# Substitutions in a minibinder directed at a Malaciobacter DUF3887 domain-containing protein

Target sequence: MKKLIYSLLFFAVILNAGMNNNNEIQMQQIKNMSAEEFSRLLASETSKSLPITLDAVTTVIKSIAFGKSVQYYKTLNLEHPRLKEIWDTKKEEFKVALFEQDSKMVCYTELLNYMIVNKNVVLKYFYTDTNHRPLFNYSVEKEDCLKFK

Starting binder sequence: QKLSLQQLLQFLWQKSFFNKIINDLDDDDVAKLAKTLTQAINQLDDDIDEDEQEIYDEVKEAIKEFADDGDIEDLHDTIDDLSEKYFKIKSK

Predicted complex (target, then binder):
Amino acid sequence: MKKLIYSLLFFAVILNAGMNNNNEIQMQQIKNMSAEEFSRLLASETSKSLPITLDAVTTVIKSIAFGKSVQYYKTLNLEHPRLKEIWDTKKEEFKVALFEQDSKMVCYTELLNYMIVNKNVVLKYFYTDTNHRPLFNYSVEKEDCLKFK
Amino acid sequence: QKLSLQQLLQFLWQKSFFNKIINDLDDDDVAKLAKTLTQAINQLDDDIDEDEQEIYDEVKEAIKEFADDGDIEDLHDTIDDLSEKYFKIKSK
């Protein structure tokens, strides 16, 4: 129950920033924000709920705005036996799958798609181990969302 | 707290992704996951649009089929397709 509630809160925060209600006027007001204003709003609202465990191996621990970008810091629990096996034998395939997951979730969200494509907002994902050592990072940018039609 | 259909789809997508990539689910794992996904449906706002109703019905059917056959790859692929369909309906 607690993990389900925390996971739902993370998605609610992201969607509330982009789809807080179906009022066309409020949607237009958000779409008229600068990339910097939107990035600050999203990072600020997300941070109120952090840390959030998304699944058995992934926790979002920090979100900050930097210019037009929203940065997300996520930990991967490489001590989990099944993730460790994947990391040791299929690391690059796993990274590609994770990038595709992150980009689809963002690009299929109408307001985030709009801000990324039309306002040049960038979502940056920084993955660390549970000791906060860097593992890899990537960004979801305009060209990434354009691939999803 | 009530969920929108978009929030439900993203939640289902996140949960099925991990289990597709990392896990070989046994019967107990399938039952636990199916229960979790059903609990998320129970948080859905009752006031969904008519054009969202078909997607909602397909989500319910996909979870039911997953509970019966344990095919996490099929579940994830279905949620992926429904998320794309939802985005296309809402992008005017």

Binding has not been measured; all structures and outcomes described here are computational predictions.

## Trial 1: p.Phe11Arg + p.Asp80Tyr

Binder Phe11 packs against target Leu4, Ser7, Leu8 and Phe11, while binder Asp80 forms a salt bridge with target Lys104. Replacing both ranks lower than the starting design, which remains the incumbent. The variant cannot be placed reliably on the target. Charge on a hydrophobic patch, loss of the ion pair, or both could be responsible.

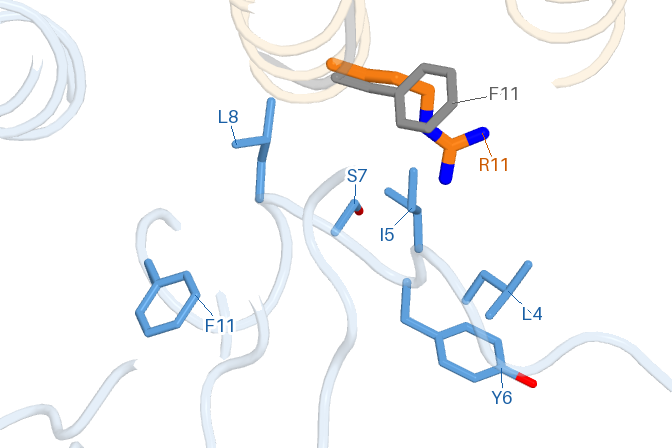
The p.Phe11Arg site with target Leu4, Ser7, Leu8 and Phe11, showing the old side chain in gray, the new one in orange and target residues in blue. Throughout, dashed lines are the polar contacts of just the one model drawn; the text goes by what most predictions agree on, which may be fewer bonds.

## Trial 2: p.Phe17Tyr

Binder Phe17 lies against target Ala97, Leu98 and Gln101. Adding a hydroxyl is predicted to be severely damaging and is discarded. No dependable binding mode emerges, perhaps because this partly nonpolar site offers the hydroxyl neither room nor a partner.

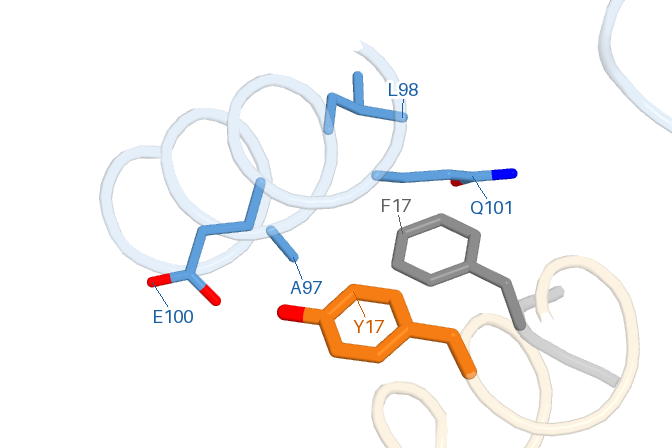
The p.Phe17Tyr site with target Ala97, Leu98, Glu100 and Gln101.

## Trial 3: p.Asp24Pro

Asp24, in a binder loop, only grazes target Arg82. The proline variant ranks higher and becomes the incumbent. The Pro24 backbone hydrogen-bonds to Arg82, and binder Gln10 gains packing on target Leu15. Proline restricts backbone rotation and may hold the loop in a suitable shape.

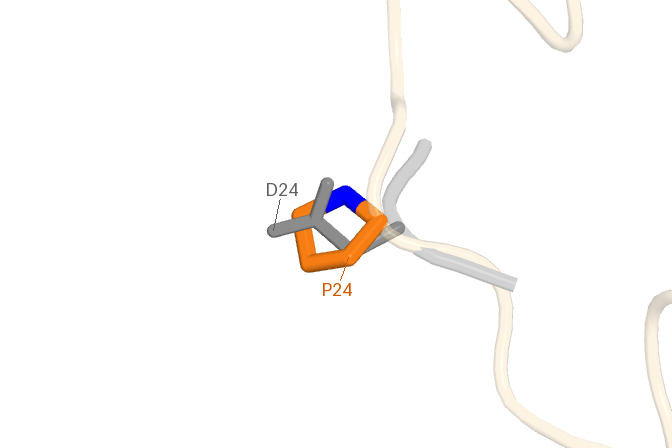
The p.Asp24Pro site, with no target residue near enough to be drawn.

## Trial 4: p.Gln14Arg

Binder Gln14 packs on target Phe11 and Leu54 and hydrogen-bonds to target Asp55. Arginine is predicted to weaken binding greatly, so the incumbent stands. Arg14 keeps Leu54 and forms a salt bridge with Asp55, but leaves Phe11 and approaches the like-charged target Lys74. Although binder Asn23 engages target Arg82, binder Gln10, Phe11 and Trp13 all lose some packing, which may outweigh the gains.

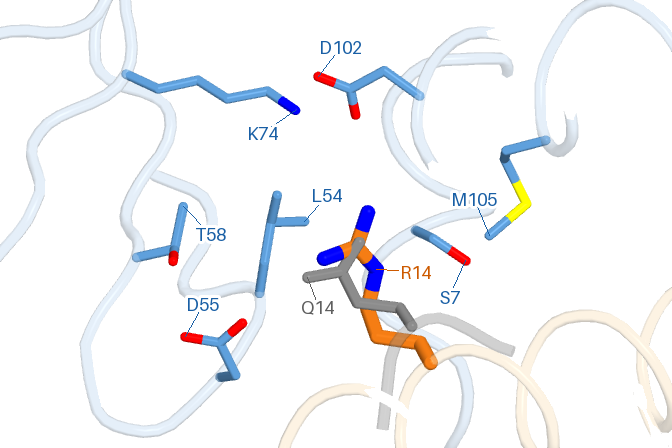
The p.Gln14Arg site with target residues including Leu54, Asp55 and Lys74.

## Trial 5: p.Ile22Glu

Binder Ile22 rests on target Arg82. Glutamate ranks far lower and is not kept. Despite the chance of an ion pair, the complex cannot be modelled with confidence, suggesting that this position needs nonpolar bulk more than a complementary charge.

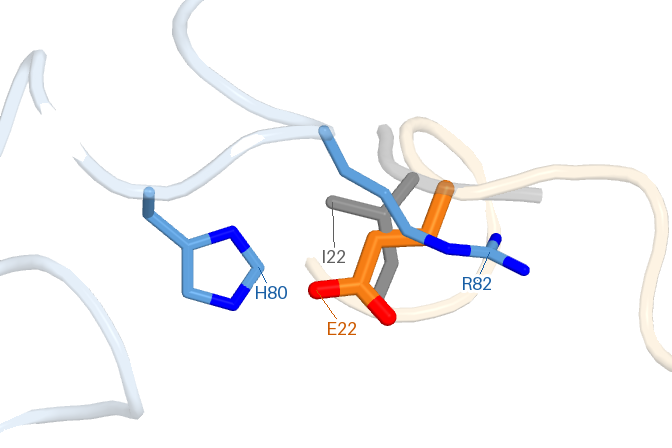
The p.Ile22Glu site with target His80 and Arg82.

## Trial 6: p.Gln6Ala

Binder Gln6 packs on target Leu15 and Thr109 and hydrogen-bonds to the backbone of target Tyr108. Truncation is predicted to be highly damaging and is dropped. Ala6 merely brushes Leu15, and binder Gln7, Gln10 and Trp13 lose packing on target Ala12 or Met105. The glutamine probably anchors this end of the binder's first helix.

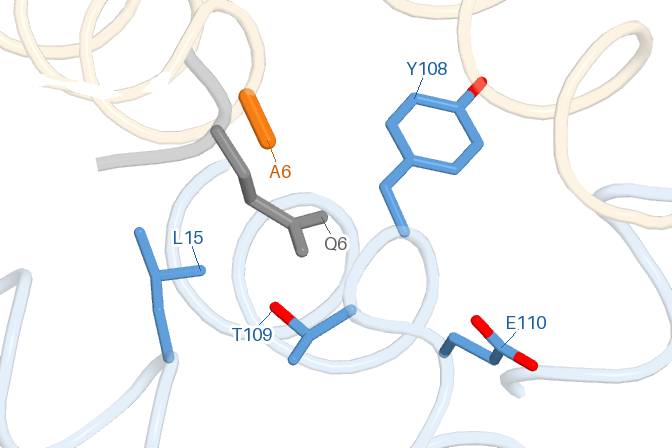
The p.Gln6Ala site with target Leu15, Tyr108, Thr109 and Glu110.

## Trial 7: p.Glu84Arg

Glu84, on the binder's fourth helix, packs against target Tyr108. The charge reversal is predicted to be advantageous and is carried forward. Arg84 touches the same tyrosine, so the contacts do not explain the gain, although a long cationic side chain generally suits an aromatic ring.

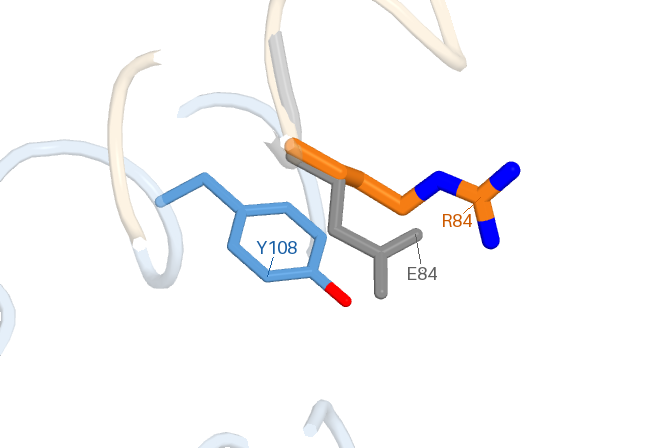
The p.Glu84Arg site with target Tyr108.

## Trial 8: p.Gln14Arg + p.Phe87Leu + p.Lys88Glu

Binder Gln14 contacts target Phe11, Leu54 and Asp55; binder Phe87 covers target Tyr108, Thr109, Glu110 and Asn113; and binder Lys88 hydrogen-bonds to the backbone of target Lys149. Together the substitutions rank higher, and all enter the incumbent.

The binder shifts on the target. Arg14 packs on Phe11, Leu54 and Met105 of the target, still close to Lys74. Leu87 retains Tyr108 and Asn113, while Glu88 has no persistent partner. Binder Gln6 now bonds to the Glu110 backbone, and binder Ile22 and Pro24 gain packing on target Phe94 and Arg82, respectively, though some packing is lost elsewhere. Since p.Gln14Arg alone ranked far lower, the shifted pose may be what accommodates it, but no single substitution can be credited.

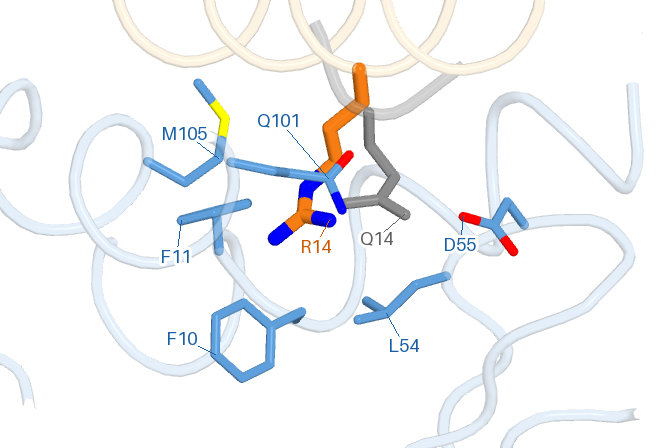
The p.Gln14Arg site with target residues including Phe11, Leu54, Asp55 and Met105.

## Trial 9: p.Arg84Asp

Binder Arg84 lies against target Tyr108. With aspartate, predicted binding weakens sharply, and arginine stays. The variant has no credible placement. Glutamate supported an interface here earlier, so aspartate's short reach may matter as well as its charge.

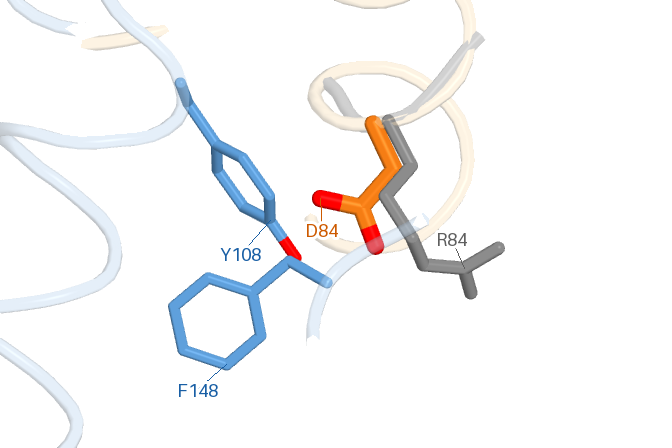
The p.Arg84Asp variant laid onto the earlier design's pose, with target Tyr108 and Phe148.

## Trial 10: p.Gln6Leu + p.Phe11Glu

Binder Gln6 packs on target Thr109 and bonds to the backbone of target Glu110; binder Phe11 touches target Leu4. The pair ranks far below the incumbent and is rejected. The model finds no trustworthy arrangement. Leucine cannot supply the side-chain hydrogen bond, and glutamate brings charge to a hydrophobic surface; either could account for the result.

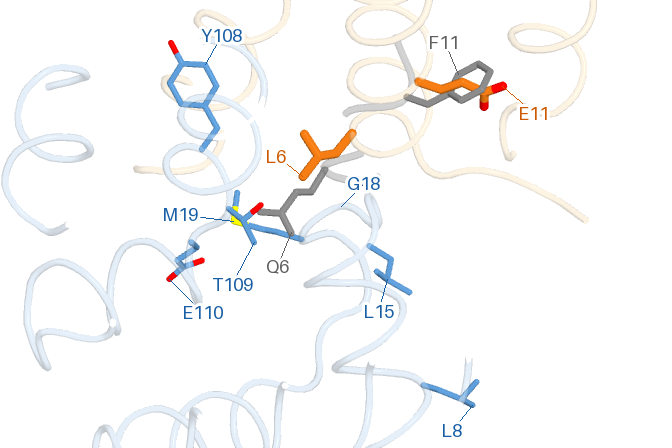
The p.Gln6Leu and p.Phe11Glu sites with target residues including Leu8, Leu15, Thr109 and Glu110.

## Trial 11: p.Trp13Leu + p.His76Tyr

Binder Trp13 packs on target Gln101, Lys104 and Met105, whereas binder His76 makes no lasting target contact. The combination is predicted to strengthen binding and becomes the incumbent. Leu13 packs on Met105 and target Tyr108, and its backbone bonds to Gln101. Tyr76 hydrogen-bonds to Gln101 and Lys104, and binder Phe17 regains target Leu98. The smaller leucine may make room for the tyrosine, though neither is tested alone.

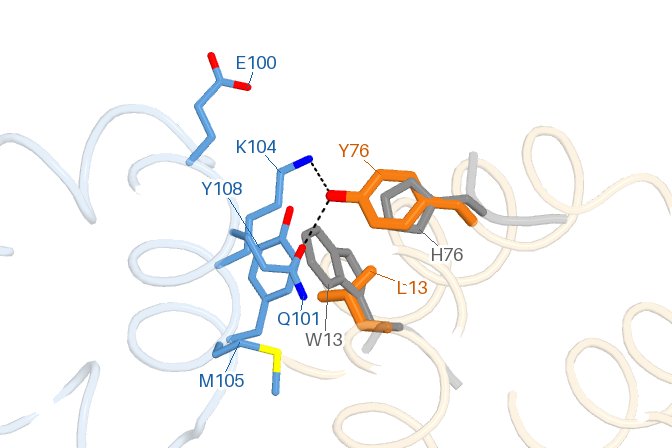
The p.Trp13Leu and p.His76Tyr sites with target Glu100, Gln101, Lys104, Met105 and Tyr108.

## Trial 12: p.Ile21Val + p.Lys85Arg

Binder Ile21 packs on target Phe94, and binder Lys85 has no stable partner on the target. The pair is predicted to be tolerated, ranking about level, and is not adopted. Val21 still reaches Phe94, Arg85 remains unengaged, and binder Arg14 is no longer close to target Lys74. Both changes are conservative, which probably explains the similar standing.

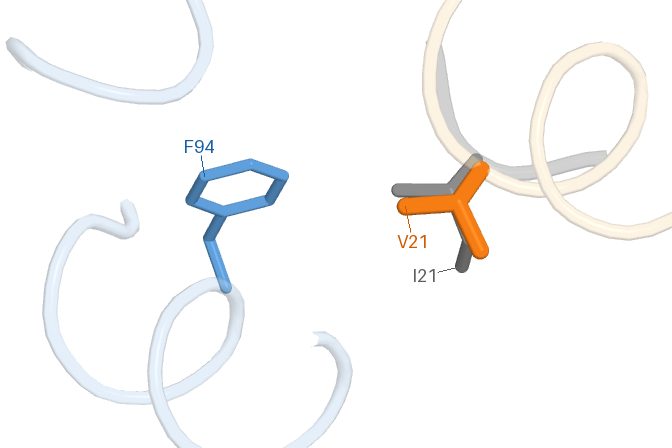
The p.Ile21Val site with target Phe94.

## Trial 13: p.Gln10Leu

Binder Gln10 packs on target Leu15 and Met105 and hydrogen-bonds to target Thr109. Leucine leaves the ranking essentially unchanged, and the incumbent keeps glutamine. Leu10 gives up the hydrogen bond but extends its packing to target Tyr108, while binder Arg14 gains a salt bridge with target Asp55. These gains may offset the lost bond.

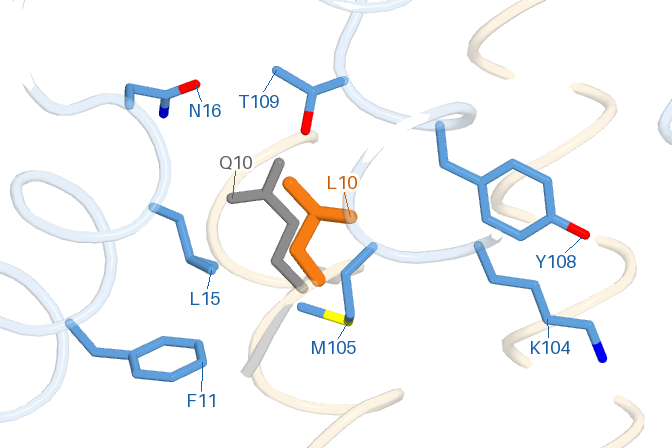
The p.Gln10Leu site with target residues including Leu15, Met105, Tyr108 and Thr109.

## Trial 14: p.Phe18Tyr + p.Ile21Val + p.Lys92Gln

Binder Phe18 covers target Asp55, Ala56 and Val57, binder Ile21 meets target Phe94, and the binder's terminal Lys92 has no regular contact. This variant ranks lower and is set aside. Tyr18 and Val21 preserve the local packing, and Gln92 stays free. However, binder Tyr76 loses its bonds to target Gln101 and Lys104, and binder Asp80 stops packing on Lys104, suggesting an indirect cost at the fourth helix.

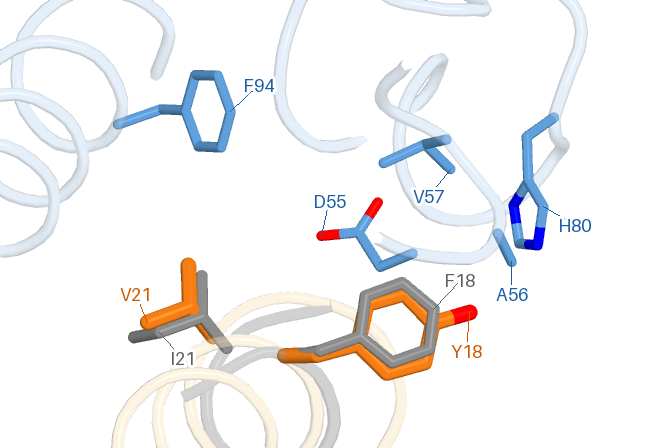
The p.Phe18Tyr and p.Ile21Val sites with target Asp55, Ala56, Val57, His80 and Phe94.

## Trial 15: p.Asp69Ser

Asp69, in the binder's third helix, has no sustained target contact. Serine is predicted to be very damaging and is not retained. Ser69 is likewise unengaged. Binder Gln10 gains a bond to the backbone of target Met105, but the Tyr76 hydrogen bonds and the packing of Asp80 on target Lys104 disappear. Asp69 might help position the binder's fourth helix, though the contacts do not show how.

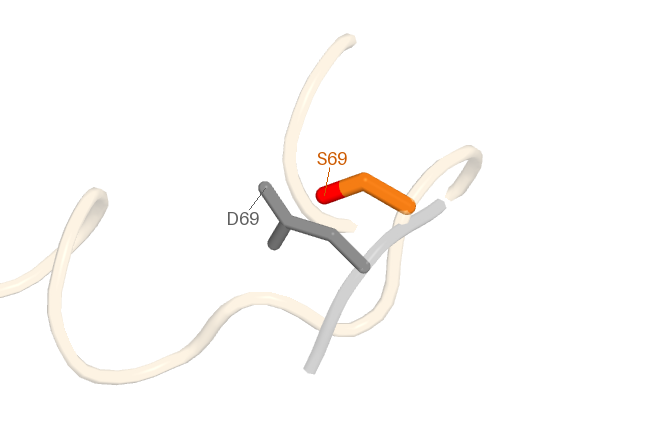
The p.Asp69Ser site with the old binder laid onto the new pose and no target residue near enough to be drawn.

## Trial 16: p.Ile21Val + p.Gln43Asn

Binder Ile21 contacts target Phe94; Gln43, in the binder's second helix, does not steadily touch the target. Shortening both ranks far lower, leaving the incumbent in place. Val21 keeps Phe94, Asn43 remains unengaged, and binder Lys90 gains a salt bridge with target Glu110. Binder Gln10 and Tyr76, however, lose their hydrogen bonds to the target. Because valine was tolerated in trial 12, suspicion falls on asparagine, a poorer helix former, or on the combination.

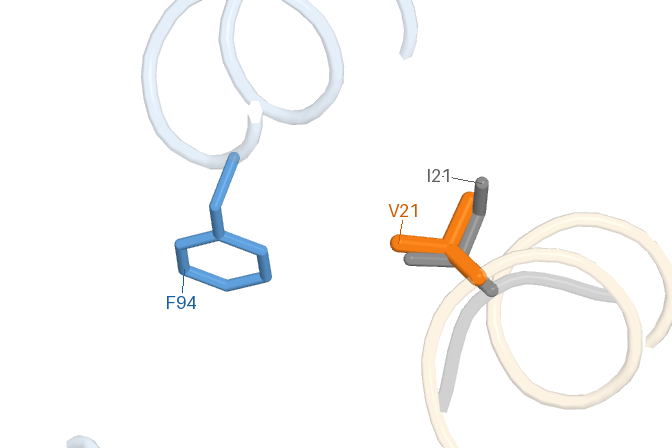
The p.Ile21Val site with target Phe94.

## Trial 17: p.Phe17Leu + p.Phe18Trp + p.Pro24Ser

Binder Phe17 packs on target Ala97, Leu98 and Gln101, binder Phe18 on target Asp55 through Val57, and binder Pro24 on target Arg82. A large weakening of binding is predicted, and none of the substitutions is kept. Leu17 now touches target Glu100 and Gln101, Trp18 touches Val57 and target Phe94, and Ser24 disengages. Binder Ile21 trades Phe94 for Ala97, and hydrogen bonds around Gln101 are redistributed. The altered side-chain sizes plausibly upset the fit, but their effects cannot be separated.

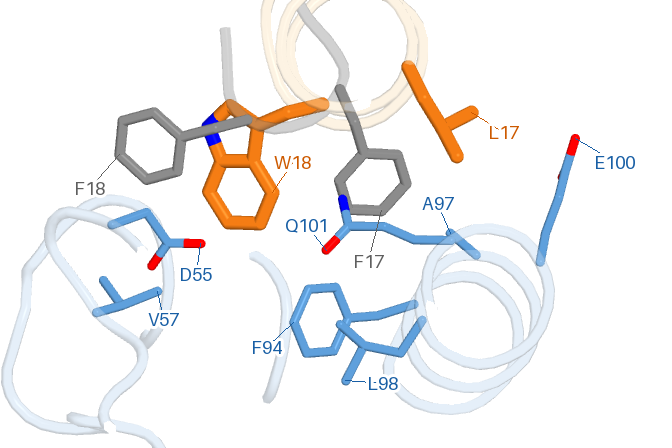
The p.Phe17Leu and p.Phe18Trp sites with target residues including Val57, Phe94, Ala97, Glu100 and Gln101.

## Trial 18: p.Phe18Tyr + p.Glu65Asp

Binder Phe18 lies over target Asp55, Ala56 and Val57, while Glu65, in the binder's third helix, has no consistent target contact. The pair ranks far lower and is discarded. Tyr18 loses Val57, and Asp65 stays unengaged. Binder Gln10 gains a bond to the backbone of target Met105, but the Tyr76 hydrogen bonds and Asp80 packing on target Lys104 are lost again. Either the added hydroxyl or aspartate's low helix propensity could be at fault.

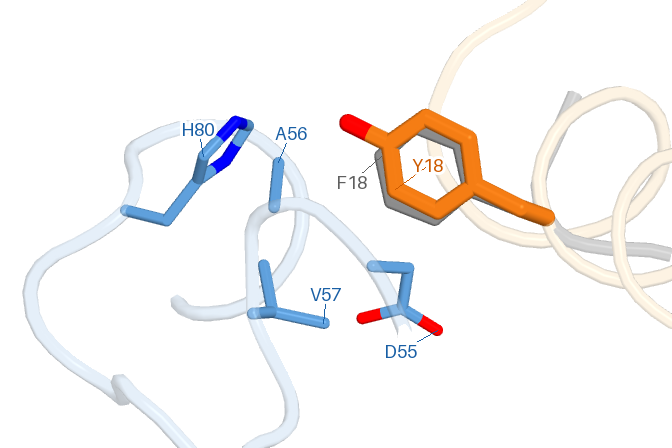
The p.Phe18Tyr site with target Asp55, Ala56, Val57 and His80.

## Final design

The best design is the incumbent from trial 11, carrying p.Trp13Leu + p.Gln14Arg + p.Asp24Pro + p.His76Tyr + p.Glu84Arg + p.Phe87Leu + p.Lys88Glu. It ranks far higher than the starting design, and its interface is predicted with confidence.

Final binder sequence: QKLSLQQLLQFLLRKSFFNKIINPLDDDDVAKLAKTLTQAINQLDDDIDEDEQEIYDEVKEAIKEFADDGDIEDLYDTIDDLSRKYLEIKSK

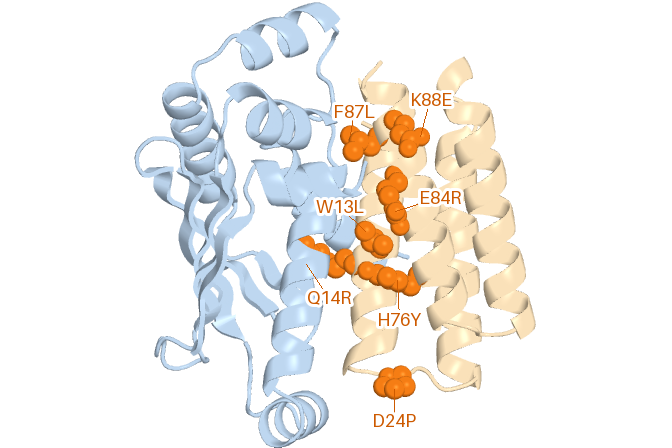
The final complex, with the target in pale blue, the binder in pale orange and side chains that differ from the start as orange spheres.

## What the predictions favor against this target

Along the binder's first helix, the predictions favor nonpolar packing: Phe11 near target Leu8, Leu13 on Met105 and Tyr108, Phe17 on Ala97 and Leu98, Phe18 on Asp55 through Val57, and Ile21 and Ile22 on Phe94. Binder position 6 favors glutamine, which can bond to the target backbone, whereas position 10 accepts glutamine or leucine. Arg14 is favored only alongside the substitutions at 87 and 88, and proline suits the loop beside target Arg82.

On the binder's fourth helix, the predictions favor Tyr76 bonding to target Gln101 and Lys104, Asp80 pairing with Lys104, and Arg84 and Leu87 packing on Tyr108.

They disfavor tyrosine at binder position 17, glutamate at 22, alanine at 6 and aspartate at 84. Charge at 11 and larger rings at 18 also appear unfavorable, though both are tested only in combination. Positions away from the interface call for care too, since variants with shorter side chains at 43, 65 or 69 all lose the Tyr76 hydrogen bonds and rank far lower.